# Side-chain swaps in a minibinder for an NTF2 domain-containing protein

Target, an NTF2 domain-containing protein from Rhizopus microsporus: MSDIGDDTQVSSLVLIKNLVEDLFSYNTIKRKRVLEYYFFQDATLASPLMCTEGVLNIQYVYTIWQTMNRKEPVINNIVFDGHTAVIHLTQTISPCIFPSFIQIQIPSVTILKFRETEQDSGLLKVYHQEDTWTLEGYIFLSISRAL

Starting binder, 93 residues: MLKEFIRQIISFLEVMEKQFERRLERRLSSDDYNIEEVLVIFILSFSVIMLIELLEEFLEDNSDGSSSSGSDDDDFKLYVILMKKFYKRRRRN

The target site is largely hydrophobic, spanning a strand and loop around Leu49 and Met50, a helix bearing Tyr60 and Ile64, and a patch including Ile97, Phe98 and Trp133. All structures and binding effects here are computed, not measured.

Each round alters the incumbent, the best design so far. Swapped residues always belong to the binder.

## Round 1

Problem: In binder helix 1, Ile9 touches target Tyr60, Phe20 touches target Leu49, and Phe12 nestles among the target's Met50, Asn57, Tyr60, Val61 and Ile64. Does Ile9Ala/Phe12Leu/Phe20Trp strengthen or weaken the complex?

Solution: It greatly weakens it, by prediction. No reliable pose emerges. Smaller side chains may leave gaps and tryptophan may crowd, but these effects cannot be separated.

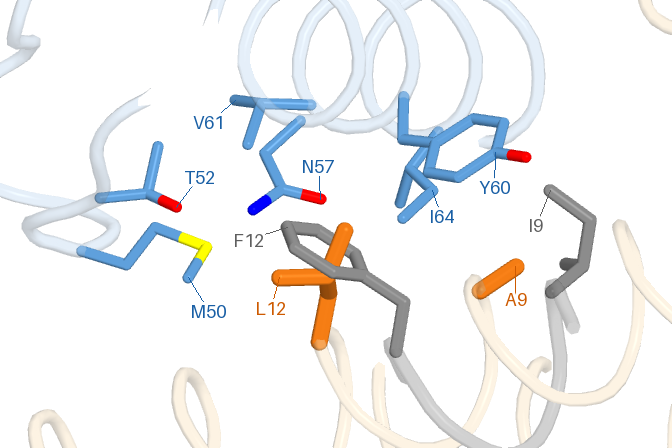
Phe12Leu and Ile9Ala near target Tyr60 and Ile64, with old side chains gray, new ones orange and target residues blue. In every panel, a dashed line is a polar contact in that particular model; only those that persist from model to model count as bonds in the text.

## Round 2

Problem: Arg23, in helix 1, hydrogen-bonds to the backbone of target Ser47 and Pro48 and lies against Pro48, Leu49 and Met50. True or false: Arg23Trp binds less tightly than the incumbent.

Solution: True, predicted binding is far weaker. The variant cannot be placed confidently. A bulky, rigid ring probably fits poorly where a flexible polar chain lay.

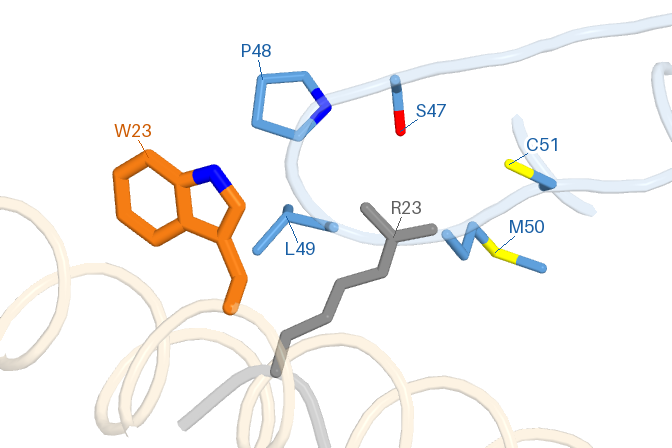
Arg23Trp, overlaid on the earlier pose, by target Ser47, Pro48 and Leu49.

## Round 3

Problem: Arg23 reaches the target backbone, while in helix 2 Glu37 touches target Trp133 and Leu135, and Leu44 touches target Leu49, Trp65 and Ile93. Is Arg23Gln/Glu37Met/Leu44Asn better, worse or a tie?

Solution: A predicted tie, so the incumbent stays. Gln23 retains only target Leu49, Met37 retains Trp133, and Asn44 retains Leu49 and Trp65. New contacts, binder Phe20 with target Met50 and binder Leu51 with target Met68, may compensate. Arginine's backbone bonds appear dispensable in this combination.

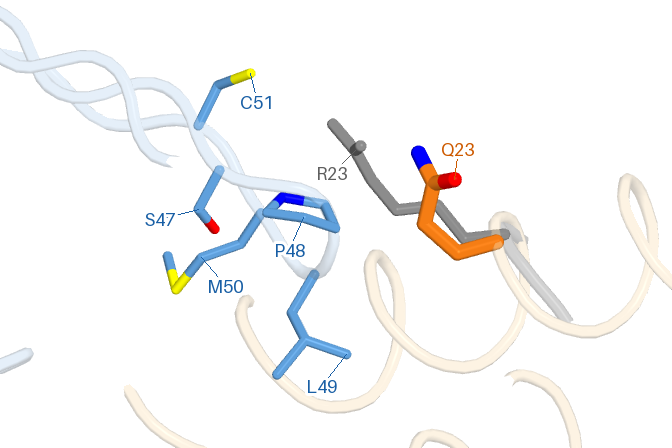
Arg23Gln beside target Pro48, Leu49 and Met50.

## Round 4

Problem: Binder Met16, in helix 1, rests on target Met50 and Ile64, Phe20 on target Leu49, and the binder's own Met50, in helix 2, on target Ile97. Is binding lost with Met16Leu/Phe20Lys/Met50Trp?

Solution: Yes, predicted binding declines steeply. No dependable pose remains. Lysine's charge beside a leucine is one suspect, though either methionine replacement could also fit badly.

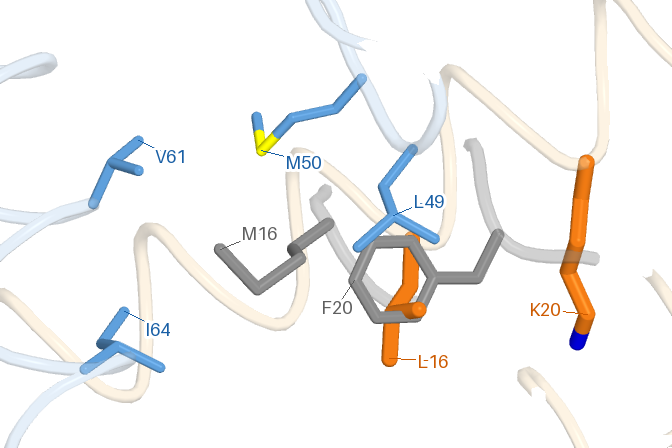
Met16Leu and Phe20Lys, overlaid on the earlier pose, near target Leu49, Met50 and Ile64.

## Round 5

Problem: Phe12 sits against the target's Tyr60 helix, and binder Ser47, in helix 2, grazes target Met68, Pro95, Ile97 and Phe98. Does Phe12Ile/Ser47Val strengthen or weaken the complex?

Solution: The prediction is a much weaker complex. Its arrangement is uncertain. Isoleucine may not cover the surface the flat ring did, although Ser47Val could share responsibility.

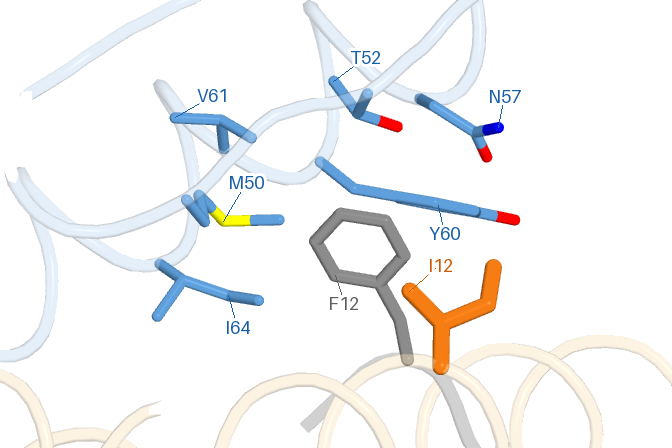
Phe12Ile, overlaid on the earlier pose, among target Asn57, Tyr60, Val61 and Ile64.

## Round 6

Problem: Lys88, in helix 3, has no lasting contact with the target. True or false: Lys88Glu binds less tightly than the incumbent.

Solution: False, it is predicted to bind more tightly and becomes the incumbent. Glu88 makes no lasting contact either. Binder Asp75 now meets target Thr28 and Thr63, while Arg23 stops packing against target Pro48. The effect seems indirect: an acid may steady this lysine- and arginine-rich end of the binder.

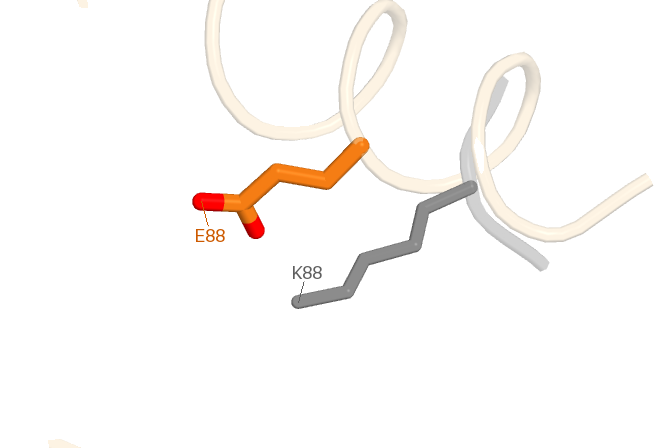
Lys88Glu, with no target residue close enough to draw.

## Round 7

Problem: Gln19, in helix 1, leans on target Met50 and hydrogen-bonds to the backbone of target Cys51. Is Gln19Arg better, worse or a tie?

Solution: Far worse, in the prediction. No convincing pose is found. Glutamine's neutral amide can both donate and accept hydrogen bonds, whereas arginine is longer, charged and only donates, so it probably cannot reproduce the fit.

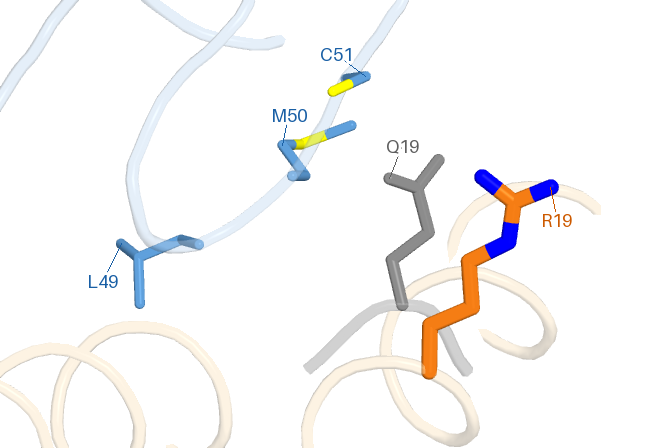
Gln19Arg, overlaid on the earlier pose, beside target Met50 and Cys51.

## Round 8

Problem: Val15 in helix 1 and Asp31 in a loop have no stable target partners, while Ile43 in helix 2 touches target Phe98. Is binding lost with Val15Gln/Asp31Pro/Ile43Asn?

Solution: No, predicted binding improves, and all three swaps carry forward. None of the new residues holds a steady contact. Elsewhere, binder Phe5, Val40 and Phe76 gain target Tyr60, Ile139 and Gln59 respectively, while binder Asp75 and Leu82 lose their threonine partners. Proline may stiffen the loop and glutamine may suit an exposed helix, but no swap can be credited alone.

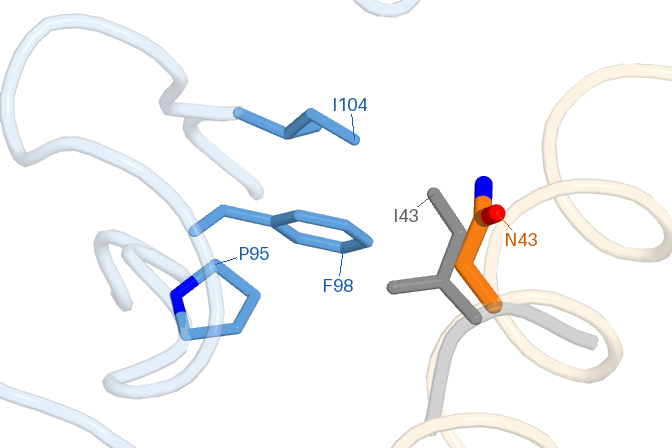
Ile43Asn near target Pro95, Phe98 and Ile104.

## Round 9

Problem: Phe12 lies against target Tyr60, Val61 and their neighbors, while Arg91 in helix 3 lacks a steady partner. Does Phe12Ser/Arg91Leu strengthen or weaken the complex?

Solution: It is predicted to weaken it sharply. No trustworthy pose results. Small, polar serine would leave a hydrophobic surface uncovered, making it the likelier cause.

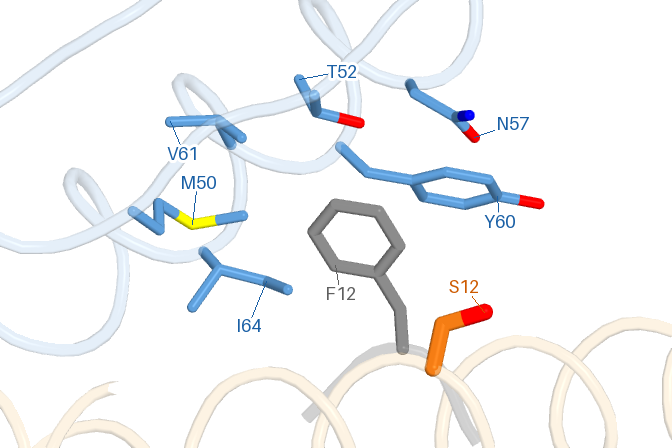
Phe12Ser, overlaid on the earlier pose, near target Tyr60, Val61 and Ile64.

## Round 10

Problem: In helix 2, Phe42 makes no persistent target contact and Val48 touches target Met68. True or false: Phe42Leu/Val48Ala binds less tightly than the incumbent.

Solution: False, computed binding is tighter, and this becomes the incumbent. Leu42 stays off the interface and Ala48 only brushes target Met68. Binder Phe12 loses target Met50, and Val40 loses target Ile139. The contacts don't explain the gain, though both replacements favor helices and may help this one settle.

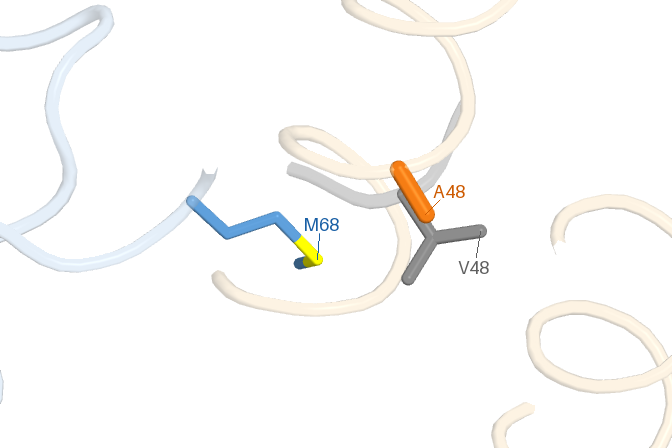
Val48Ala beside target Met68.

## Round 11

Problem: Val40, in helix 2, tucks against target Ile104, Ile106 and Trp133. Is Val40Thr better, worse or a tie?

Solution: Much worse, as modelled. The binder has no well-defined placement. Threonine has nearly valine's shape, so the likely cost is burying a hydroxyl among hydrophobic side chains.

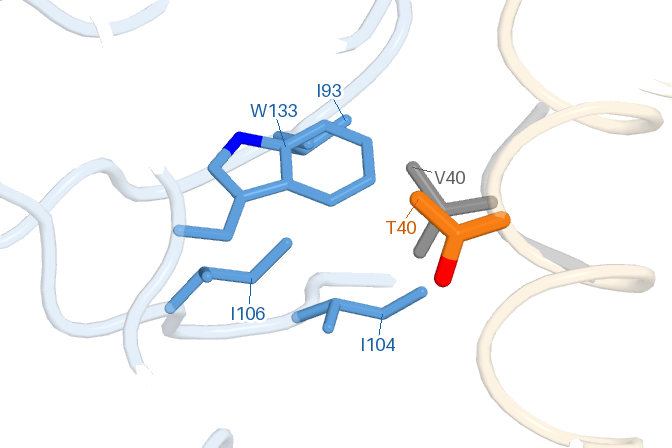
Val40Thr, overlaid on the earlier pose, among target Ile104, Ile106 and Trp133.

## Round 12

Problem: Phe12 touches target Asn57, Tyr60, Val61 and Ile64, Gln19 bonds to target Cys51, and Arg90 in helix 3 has no regular partner. Is binding lost with Phe12Leu/Gln19Arg/Arg90Ala?

Solution: Yes, predicted binding drops heavily. The pose is unresolved. Gln19Arg did as much alone in round 7, so this says little about the other swaps.

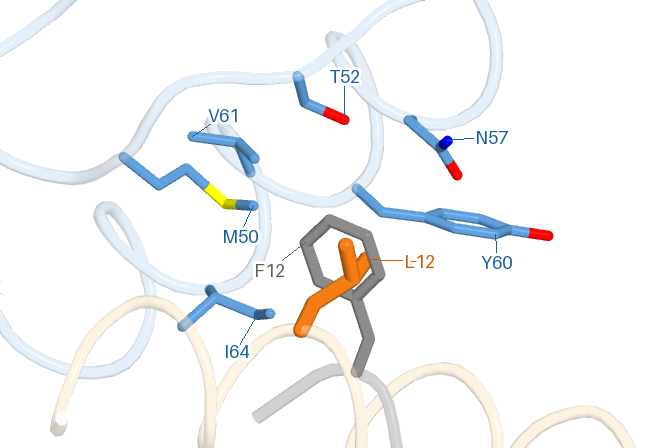
Phe12Leu among target Asn57, Tyr60, Val61 and Ile64.

## Round 13

Problem: Arg23 bonds to the backbone of target Ser47 and Pro48, Glu36 in helix 2 touches target Ile139, and Arg90 has no steady contact. Does Arg23Met/Glu36Gly/Arg90Ala strengthen or weaken the complex?

Solution: The modelled complex is far weaker. The binder shifts: Met23 meets target Pro48 and Trp133, Gly36 skims Ile104, and Ala90 reaches Ile97. Binder Gln8 trades its hydrogen bond to target Tyr60 for one to Asn57. Since round 3 tolerated losing arginine's bonds, methionine's lack of polarity or glycine's loosening of the helix may matter more.

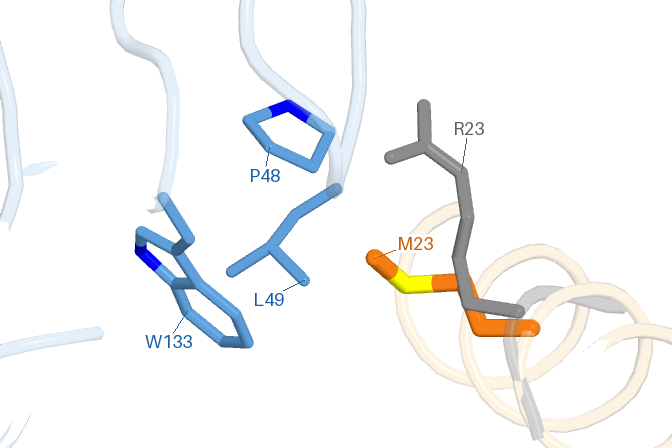
Arg23Met near target Pro48, Leu49 and Trp133, with the old binder overlaid on the new pose.

## Round 14

Problem: Val40 sits against target Ile104, Ile106 and Trp133, while loop residue Ser67 has no lasting target contact. True or false: Val40Thr/Ser67Asp binds less tightly than the incumbent.

Solution: True, by a wide predicted margin. No credible pose appears. As in round 11, the hydroxyl is the probable cause, and Ser67Asp offers no rescue.

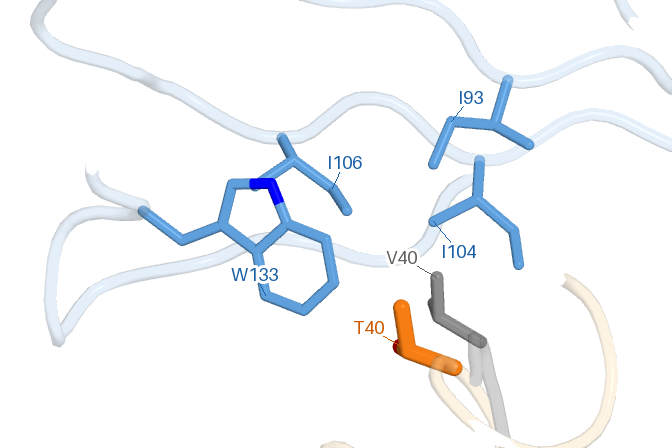
Val40Thr, overlaid on the earlier pose, near target Ile93, Ile104, Ile106 and Trp133.

## Round 15

Problem: Phe12 rests on the target's Tyr60 helix, and Leu51 in helix 2 lightly touches target Thr67 and Met68. Is Phe12Leu/Leu51Phe better, worse or a tie?

Solution: Considerably worse, by prediction. Phe51 engages target Thr67, Met68 and Cys96, and Leu12 touches target Met50, Tyr60 and Ile64. But the pose moves, breaking the hydrogen bonds from binder Gln8, Gln19 and Arg23 to target Tyr60, Cys51 and Ser47 respectively. Less bulk at one position and more at the other may tilt the binder.

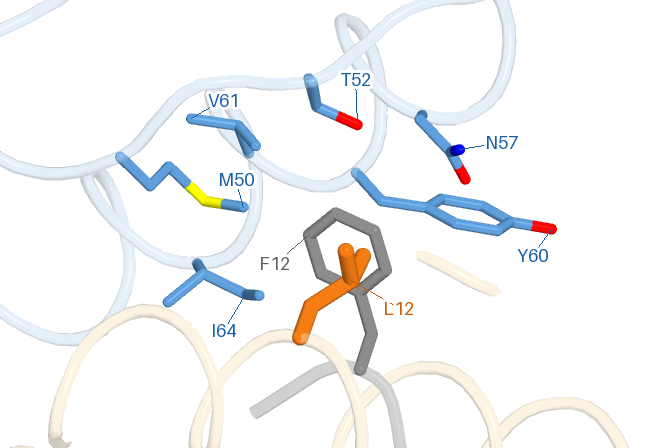
Phe12Leu near target Met50, Tyr60 and Ile64.

## Round 16

Problem: Ser11 in helix 1 lacks a stable partner, Gln19 bonds to target Cys51, and Leu51 grazes target Thr67 and Met68. Is binding lost with Ser11Arg/Gln19Arg/Leu51Phe?

Solution: Yes, expected binding falls severely. No pose can be trusted. Gln19Arg could account for this alone, leaving the other swaps' effects unknown.

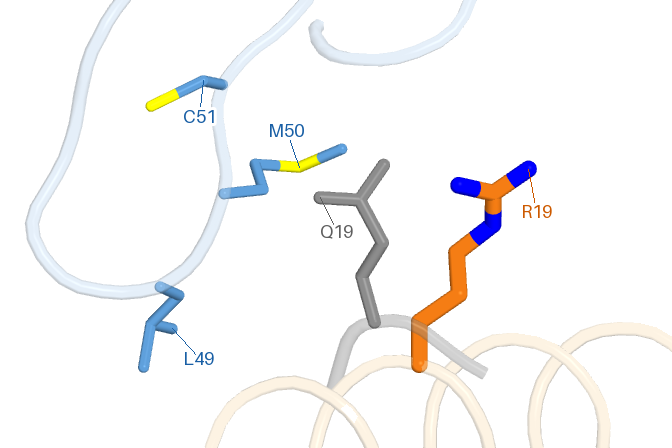
Gln19Arg beside target Leu49, Met50 and Cys51.

## The best design and what the target wants

The best design comes from round 10 and carries Val15Gln/Asp31Pro/Phe42Leu/Ile43Asn/Val48Ala/Lys88Glu. It has a confidently modelled interface and is predicted to bind far better than the start.

Final binder: MLKEFIRQIISFLEQMEKQFERRLERRLSSPDYNIEEVLVILNLSFSAIMLIELLEEFLEDNSDGSSSSGSDDDDFKLYVILMKKFYERRRRN

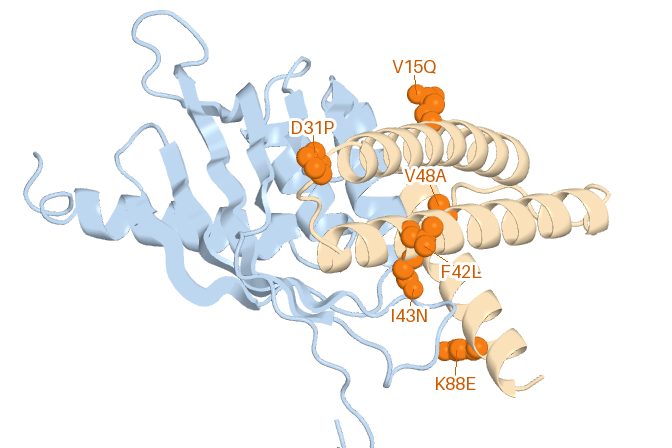
The final complex, with the target pale blue, the binder pale orange and side chains that differ from the start as orange spheres.

In helix 1, the predictions favor an aromatic Phe12 against target Tyr60, Val61 and Ile64, hydrophobic Met16 and Phe20 over target Met50 and Leu49, and Gln19's amide at the Cys51 backbone. Every variant replacing Phe12 fares badly, though each carries other swaps. Position 23 appears to prefer a flexible polar chain, arginine or possibly glutamine.

In helix 2, they favor a nonpolar Val40 against target Ile104, Ile106 and Trp133. Helix 3 adds support, with Phe76 against target Leu56 and Tyr60, and Tyr79 hydrogen-bonding to target Thr67, though neither is tested.

The clearest things to avoid are arginine at 19, tryptophan at 23 and threonine at 40. The predicted gains come from leaving the central contacts in place and adjusting positions at or beyond the interface's edge.